# Side-chain replacements in a minibinder against UbiX

The target is the flavin prenyltransferase UbiX from Campylobacter mucosalis.

Target sequence: MKVVVAISGASGAMLGVKLVNELAKAHDTHVVVSNGAKEVLRLENKINIDEILKTPNVTIYDDSNLGAKISSGSFMSEAVFITPCSINTLGKIASGISDTLISRVGAVALKQRQKLILGVREMPFSTINLEQMSKLSAYGAIIAPPVLGYYADISNVDEMENFIIGKWLDAAGISNKIYKRWKEI

Starting binder sequence: GEARRERLRRIVRFYAEEYGGILDFFEPQFSDEAKRYYRAYKAAAEAGDVEAAFENFRRFAESMRRSEAVAGLVVFVDSIEDFLGYVYEAYKS

Co-folded model of the target and the binder:
């Protein structure tokens, strides 16, 4: 299937990279990385994003390229992830501002009633943030902030990341075994 | 032991405190059933009652999955439910 992943400038941008790598195993993955996200990756992870997303299933777009094919409603993607979704990106989408490719992709997803998964990253959330999430939820967006878990030791970082990414994949209806699911009694 | 159990109680309280702002904001839109379970969950978490916190959150999540008004929050709620399930399993062992 075709999927779009937008990585915006919030702490944990590496979660977006990890999601892309998982999707690219089996899916045509179209990626937009904001300038803010590139900076977060350089500062937090010391990574050049262009070097780590070199796979045949990944197409990378410049956030300034409003003419990109993923900005069109005729681009038939199964899901749009904005993960992580910065507060700035949340605000643009909630206000109808589509002046970047990321915000444009979010607007198109809402208009076309595509699955739009918003991994909103901020702590604490302001009342403004909550109002914007409520508004977008009412418009059909899936509000999926990364849920942080405390485990007894640092060896659980990969498990925490897999849980977060796995929940985003589940929201898109994408089958995965990346985390252990709670079994119902 | 007791140190591990106390750590797990603190984790349950962490979830109630850190994600409570989001859920509290949306609470006026919850059904009466969801409100009852959500409030019982918060009280149990504050009291350190891991089993009651998980059971009430699970019932809250079931109620949320039936609600159209807050459908956009179901993934967030399901994420918390699954994590509390992990904590409860650890607490039992």
């Amino acid at each position: 299937m075709k999927v779009v992943v937008a990585i915006s400038g919030a702490s944990g941008a590496m979660l977006g990279v990890k999601l892309v790598n998982e999707l690219a195993k089996a899916h045509d993955t179209h990626v937009v990385v904001s300038n803010g996200a590139k900076e977060v990756l350089r500062l937090e992870n010391k990574i050049n994003i262009d070097e780590i997303l070199k796979t045949p299933n990944v197409t990378i777009y410049d956030d300034s390229n409003l003419g990109a094919k993923i900005s069109s409603g005729s681009f038939m993607s199964e899901a749009v992830f904005i993960t992580p979704c910065s507060i700035n990106t949340l605000g643009k989408i909630a206000s109808g501002i589509s002046d970047t490719l990321i915000s444009r992709v979010g607007a198109v997803a809402l208009k076309q009633r595509q699955k739009l998964i918003l991994g909103v990253r901020e702590m604490p959330f302001s009342t403004i943030n909550l109002e914007q999430m409520s508004k977008l939820s009412a418009y059909g967006a899936i509000i999926a902030p990364p849920v942080l878990g405390y485990y007894a030791d640092i060896s659980n970082v990969d498990e925490m990341e897999n849980f977060i990414i796995g929940k985003w994949l589940d929201a898109a209806g994408i089958s995965n075994k990346i985390y252990k699911r709670w079994k119902e009694i | 032991g007791e140190a591990r159990r106390e750590r797990l109680r603190r984790i349950v309280r962490f979830y109630a405190e850190e994600y409570g702002g989001i859920l509290d904001f949306f609470e006026p839109q919850f059904s009466d059933e969801a409100k009852r379970y959500y409030r019982a969950y918060k009280a149990a978490a504050e009291a350190g009652d891991v089993e009651a916190a998980f059971e009430n959150f699970r019932r809250f999540a079931e109620s949320m999955r039936r609600s159209e008004a807050v459908a956009g929050l179901v993934v967030f709620v399901d994420s918390i439910e699954d994590f509390l399930g992990y904590v409860y399993e650890a607490y039992k062992s």

Nothing here is measured at the bench: the structures and the outcomes are both computational predictions.

## Phe26 to Tyr

The starting binder serves as the template, the best design so far against which each variant is compared. The first replacement, Phe26 to Tyr, adds a hydroxyl to a ring in binder helix 1. The template has no reliable placement on the target, so the contacts of Phe26 are unknown. The variant scores below the template and is set aside. Its own placement is also uncertain, leaving the drop unexplained.

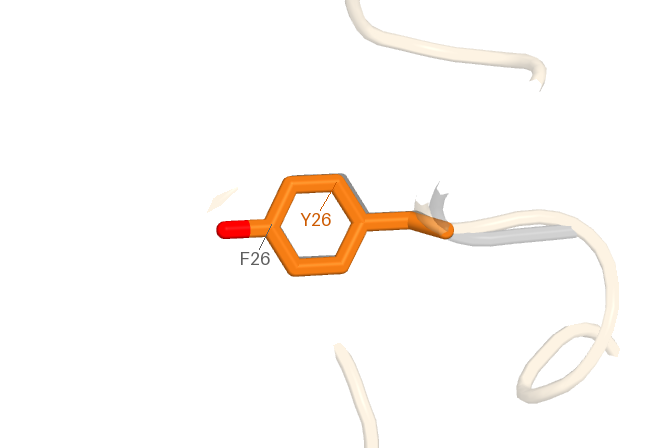
Phe26 to Tyr, with the old binder laid onto the new pose, the old side chain gray and the new one orange; target residues, blue in other close-ups, are too distant to draw. Each close-up shows one of several predicted models, with close polar atoms joined by dashes; the text follows the consensus of the predictions, so the two can differ.

## Tyr86 to Glu

Tyr86 to Glu exchanges an aromatic residue in binder helix 4, whose partners are undefined, for an acidic one. The result scores below the template. Glutamate brings a charge and offers less surface for packing, but no dependable contacts show whether either matters here.

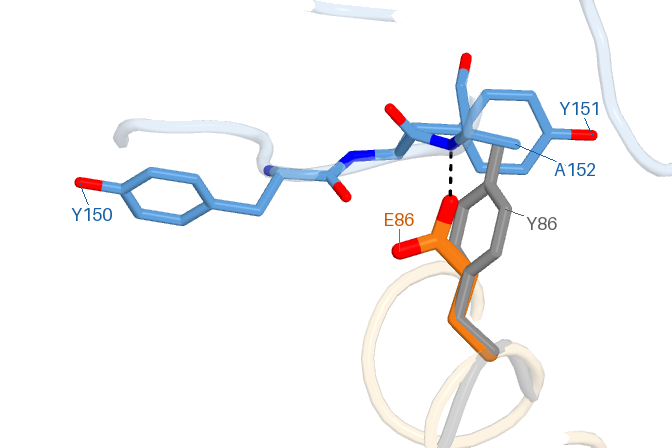
Tyr86 to Glu, with the old binder overlaid on the new pose, beside target Tyr150, Tyr151 and Ala152.

## Phe76 to Trp

Also in helix 4, Phe76 to Trp enlarges a binder ring that has no assigned contacts. The template scores above this variant. The bulkier indole may be harder to accommodate, although the modelled complex is too uncertain to locate any clash.

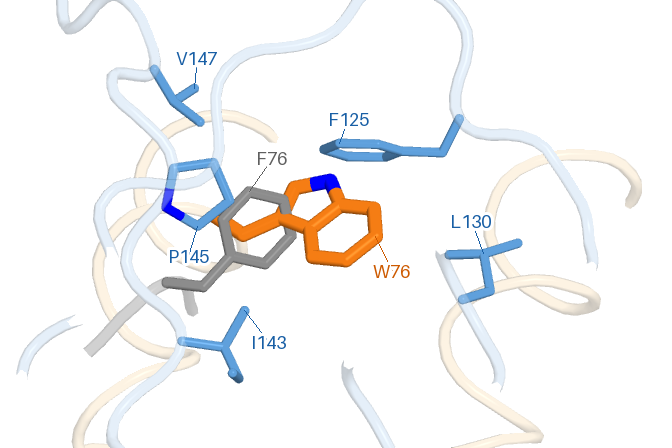
Phe76 to Trp with target Phe125, Leu130, Ile143, Pro145 and Val147.

## Leu73 to Val

Leu73 to Val shortens a hydrophobic side chain in binder helix 4, again without known target neighbors. This variant scores below the template, and its position on the target remains unsettled. Valine branches next to the backbone and generally suits helices less well than leucine, which could contribute.

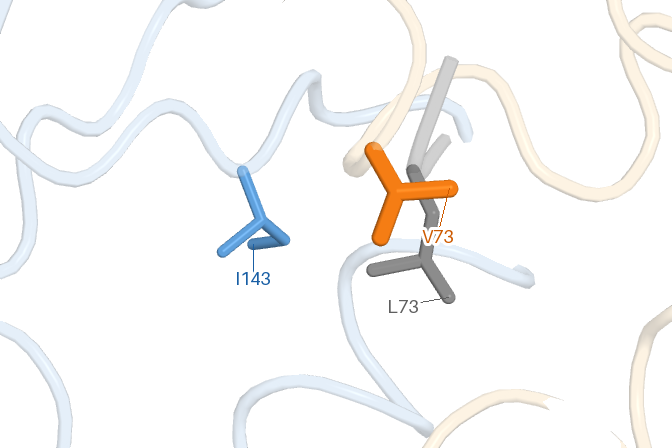
Leu73 to Val with target Ile143.

## Gly85 to Glu

Gly85 to Glu adds a charged side chain to binder helix 4 at a site with no established contacts. It scores below the template. Glutamate usually favors a helix more than glycine does, so helix preference is an unlikely cause, and the uncertain pose suggests no other.

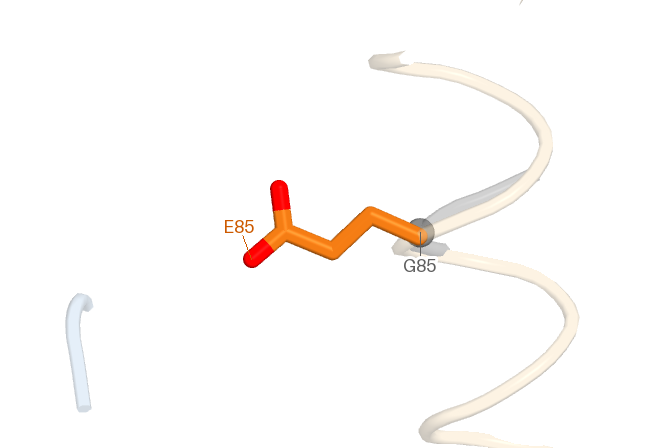
Gly85 to Glu, with the old binder superimposed on the new pose and no target residue near enough to draw.

## Tyr19 to Ile

In binder helix 1, Tyr19 to Ile puts a branched aliphatic group in place of a phenol whose partners are unresolved. The variant scores below the template and yields no trustworthy contacts. The loss of the ring, the hydroxyl or both might be responsible.

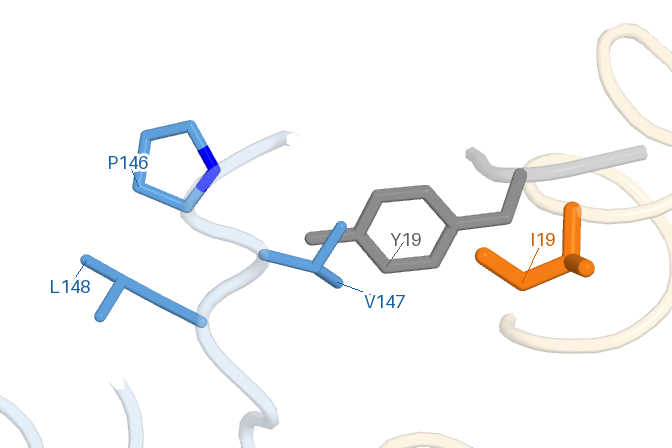
Tyr19 to Ile with target Pro146, Val147 and Leu148.

## Phe25 to Leu

Phe25 to Leu keeps a position in binder helix 1 hydrophobic while removing its ring. What that ring touches in the template is unclear. The template scores above the leucine variant. A smaller packing surface is a possible reason, though neither complex is defined well enough to confirm it.

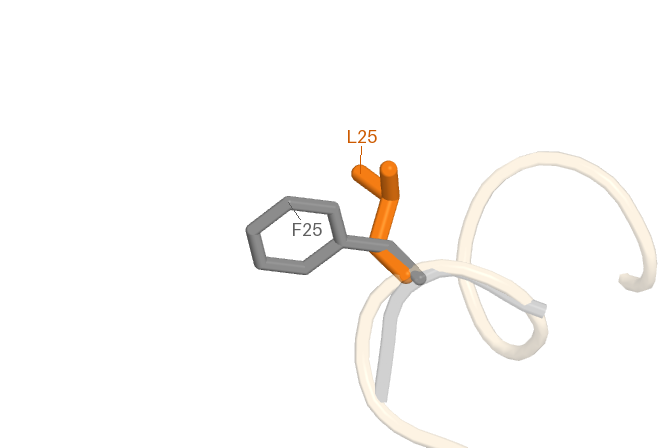
Phe25 to Leu, with the old binder laid onto the new pose and no target residue within drawing range.

## Phe54 to Ile

Phe54 to Ile removes an aromatic ring of undetermined contacts from binder helix 3. This replacement scores below the template. With the binder still lacking a settled orientation, an effect on the interface cannot be separated from one on its own fold.

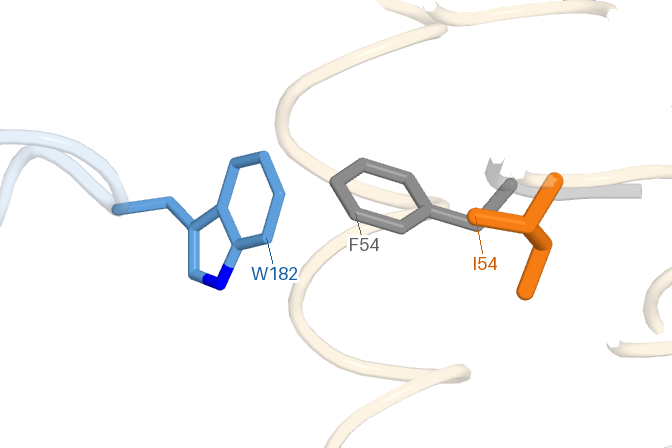
Phe54 to Ile with target Trp182.

## Arg7 to Ser

Near the start of binder helix 1, Arg7 to Ser trades a long, positive side chain with no identifiable partner for a short, neutral one. Serine scores below arginine. Its contacts are no clearer, but its shorter reach and weaker helix preference are both plausible costs.

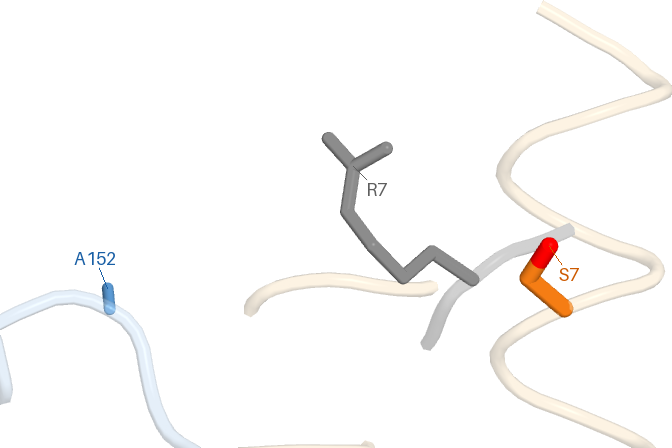
Arg7 to Ser with target Ala152.

## Ile22 to Tyr

Ile22 to Tyr introduces a large ring with a polar tip into binder helix 1, where the isoleucine has no defined target neighbors. The variant scores below the template. The site may prefer a smaller, wholly nonpolar residue, an inference made without a reliable pose.

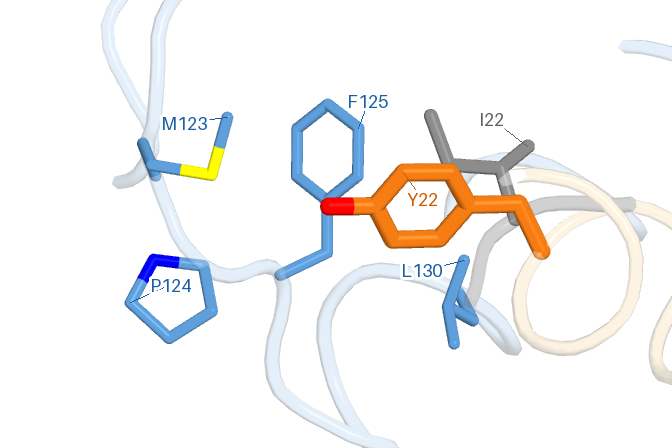
Ile22 to Tyr with target Met123, Pro124, Phe125 and Leu130.

## Tyr19 to Met

Tyr19 to Met places a flexible, unbranched chain at this binder helix 1 site, whose contacts remain unknown. Like the isoleucine variant, it scores below the template and cannot be placed with confidence. Together the two suggest that hydrophobic character alone does not substitute for tyrosine here.

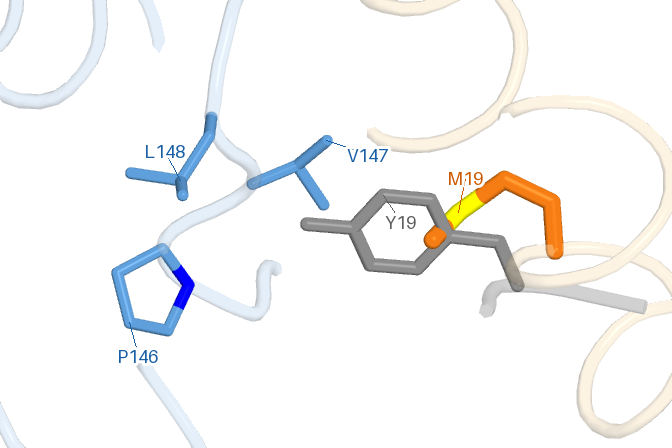
Tyr19 to Met with target Pro146, Val147 and Leu148.

## Phe25 to Asp

Phe25 to Asp substitutes a short carboxylate for the binder helix 1 ring, still without assigned partners. The template scores above this variant, and no credible interface emerges. Since nonpolar leucine also falls short here, losing the ring is a simpler common explanation than gaining a charge.

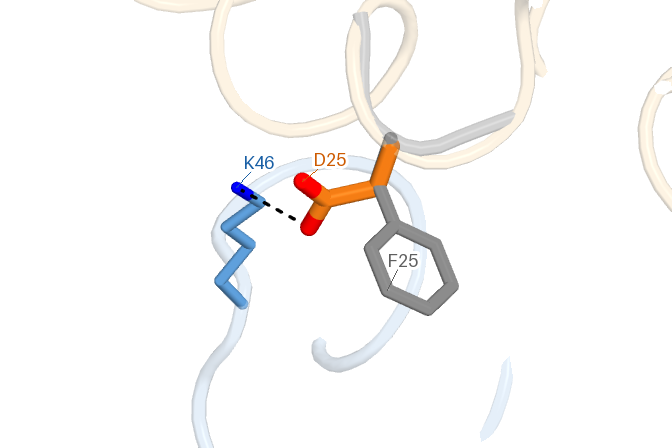
Phe25 to Asp, with the old binder overlaid on the new pose, beside target Lys46.

## Phe26 to Leu

Phe26 to Leu makes the neighboring binder position, whose contacts are equally uncertain, smaller and aliphatic. The variant scores below the template. Its pose offers no explanation, but the results for tyrosine and leucine together hint at a preference for an unmodified phenyl ring.

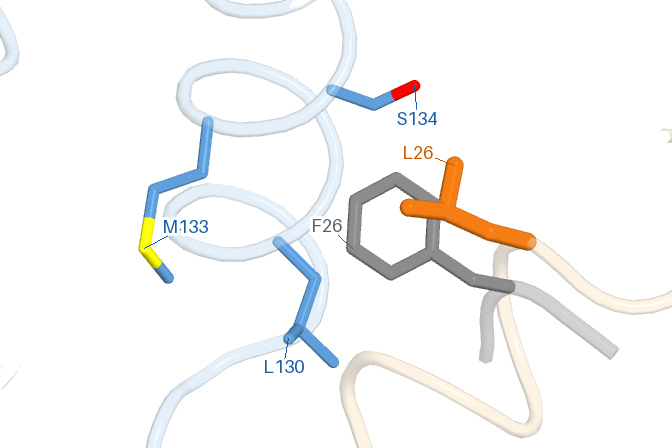
Phe26 to Leu with target Leu130, Met133 and Ser134.

## Ile11 to Val

Ile11 to Val trims one carbon from a binder helix 1 residue with no definite contacts. The variant scores about level with the template, so the starting sequence stays in that role. Val11 rests against target Tyr150, a reasonable pairing of a small hydrophobic group with a ring, but the contact brings no evident advantage.

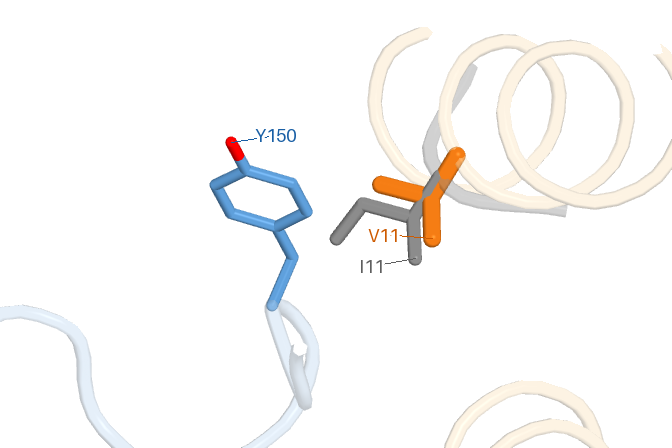
Ile11 to Val with target Tyr150.

## Val75 to Ala

Val75 to Ala reduces a side chain in binder helix 4 to a methyl group. The valine's target neighbors cannot be assigned. This variant scores above the template and becomes the new template.

The binder now has a defined position, with Ala75 just grazing target Ile142 and Ala171. Such light contacts seem unlikely to explain the gain alone. Alanine may let the helix approach the target more closely, and its strong helix preference may also help.

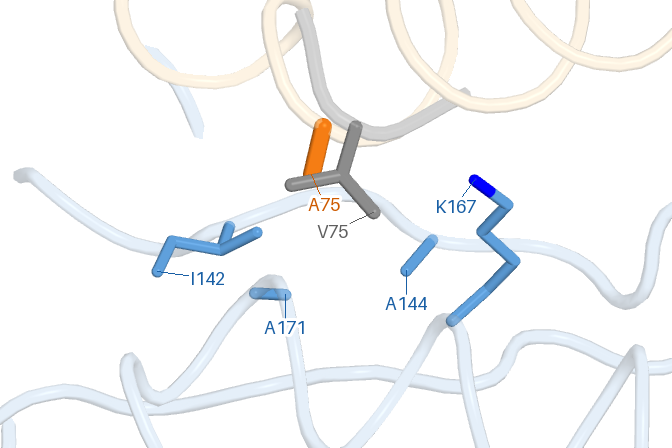
Val75 to Ala with target Ile142, Ala144, Lys167 and Ala171.

## Gly21 to Gln

On the template carrying Ala75, Gly21 to Gln adds a long polar side chain to binder helix 1. The glycine makes only marginal contact with target Leu130. The variant scores far above the template, and the replacement is carried forward.

Gln21 lies against target Pro124 and forms a hydrogen bond to the backbone of target Phe125. Elsewhere, binder Phe26 gains packing against target Ser137. Glutamine probably suits this target loop because its methylene groups can cover the proline while its amide reaches the main chain. Replacing a flexible glycine may also steady the helix.

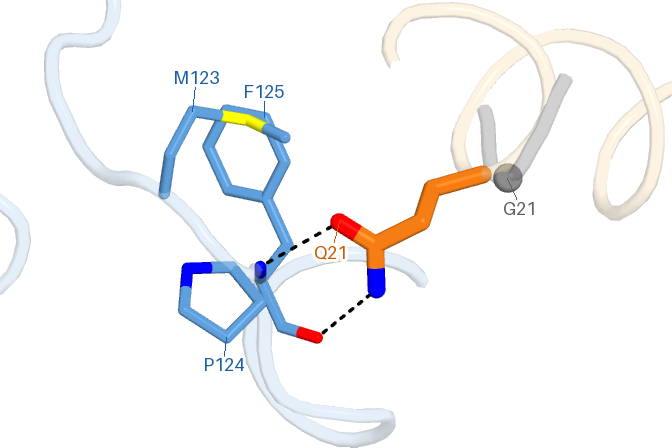
Gly21 to Gln with target Met123, Pro124 and Phe125.

## Phe83 to Ala

With Gln21 and Ala75 in place, Phe83 to Ala removes a ring in binder helix 4 that presses against target Gly149. The alanine variant scores above the template and takes its place.

Ala83 only brushes target Val147, Leu148, Gly149 and Phe163. However, binder Ile22 gains packing against target Pro145, as does binder Ile80 against target Val147, while binder Asp82 loses its packing against target Lys167. The ring may have held the binder away from this target loop, so that removing it lets other hydrophobic residues settle in.

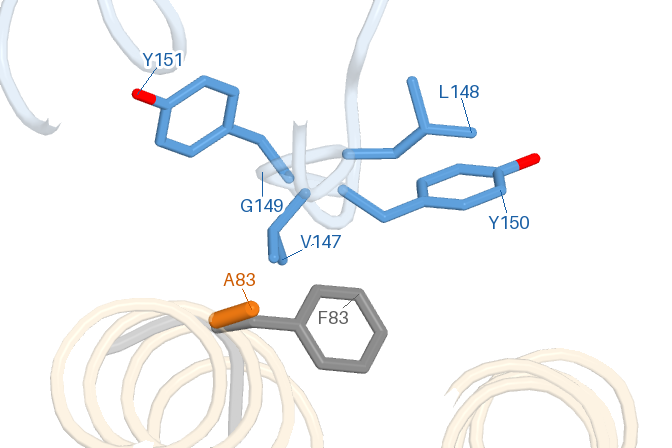
Phe83 to Ala with target Val147, Leu148, Gly149, Tyr150 and Tyr151.

## Ile22 to Val

Ile22 to Val shortens a binder helix 1 residue that, in the current template, nestles among target Phe125, Leu130, Met133 and Pro145. The two designs score about the same, and the template keeps Ile22.

Val22 retains packing only against Phe125, so the contacts alone do not explain the unchanged standing. A compact aliphatic group may be sufficient here. That would fit the drop with tyrosine, although that replacement was made on the starting sequence.

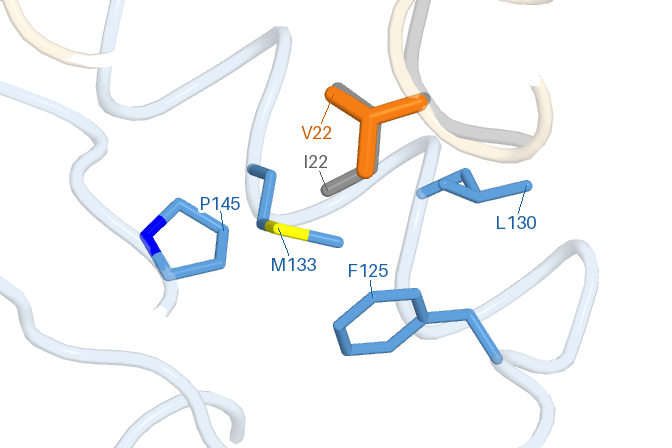
Ile22 to Val with target Phe125, Leu130, Met133 and Pro145.

## Gly21 to Gln, Val75 to Ala and Phe83 to Ala combined

The best design carries these three replacements, scores far above the starting binder and has a confidently predicted interface.

Final binder sequence: GEARRERLRRIVRFYAEEYGQILDFFEPQFSDEAKRYYRAYKAAAEAGDVEAAFENFRRFAESMRRSEAVAGLVAFVDSIEDALGYVYEAYKS

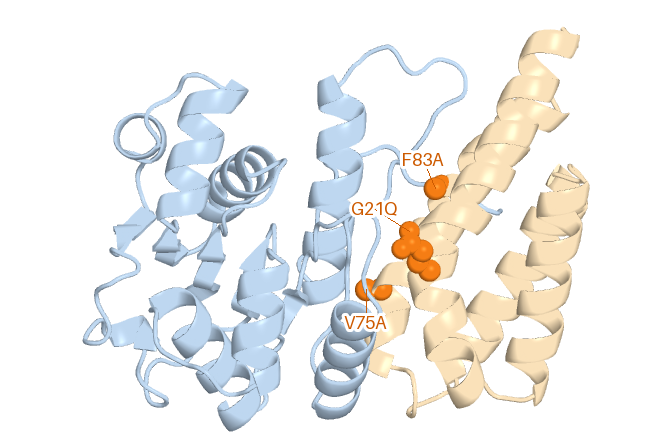
The final complex, with the target pale blue, the binder pale orange and the side chains that differ from the start as orange spheres.

The predictions favor a binder that covers the target's hydrophobic surface and hydrogen-bonds to its loop backbones, chiefly through helices 1 and 4. In helix 1, this calls for long side chains with polar ends. Binder Gln21 bonds to the backbone of target Phe125, Tyr19 to that of Leu148, Tyr15 to those of Leu148 and Tyr150, and Arg7 to that of Ala152. Isoleucine or valine suits binder positions 11 and 22, while phenylalanine is favored at 25 and 26, against the target helix bearing Leu130, Ser134 and Ser137.

In helix 4, the predictions favor alanine at binder positions 75 and 83, beside larger residues that supply the packing. Binder Phe76 and Ile80 meet target Val147, and binder Tyr86 lies among target residues including Tyr151, Phe163 and Trp182, the last also contacted by Phe54 of binder helix 3. Binder Gly72 makes a backbone hydrogen bond with target Ile143, and binder Asp82 forms a salt bridge with target Lys167.

The predictions disfavor glycine at binder position 21, valine at 75 and phenylalanine at 83. More tentatively, because those variants lack reliable poses, they argue against removing the rings at 19, 25, 26, 54 and 86, enlarging 22, 26 or 76, shortening 7 or 73, and placing glutamate at 85.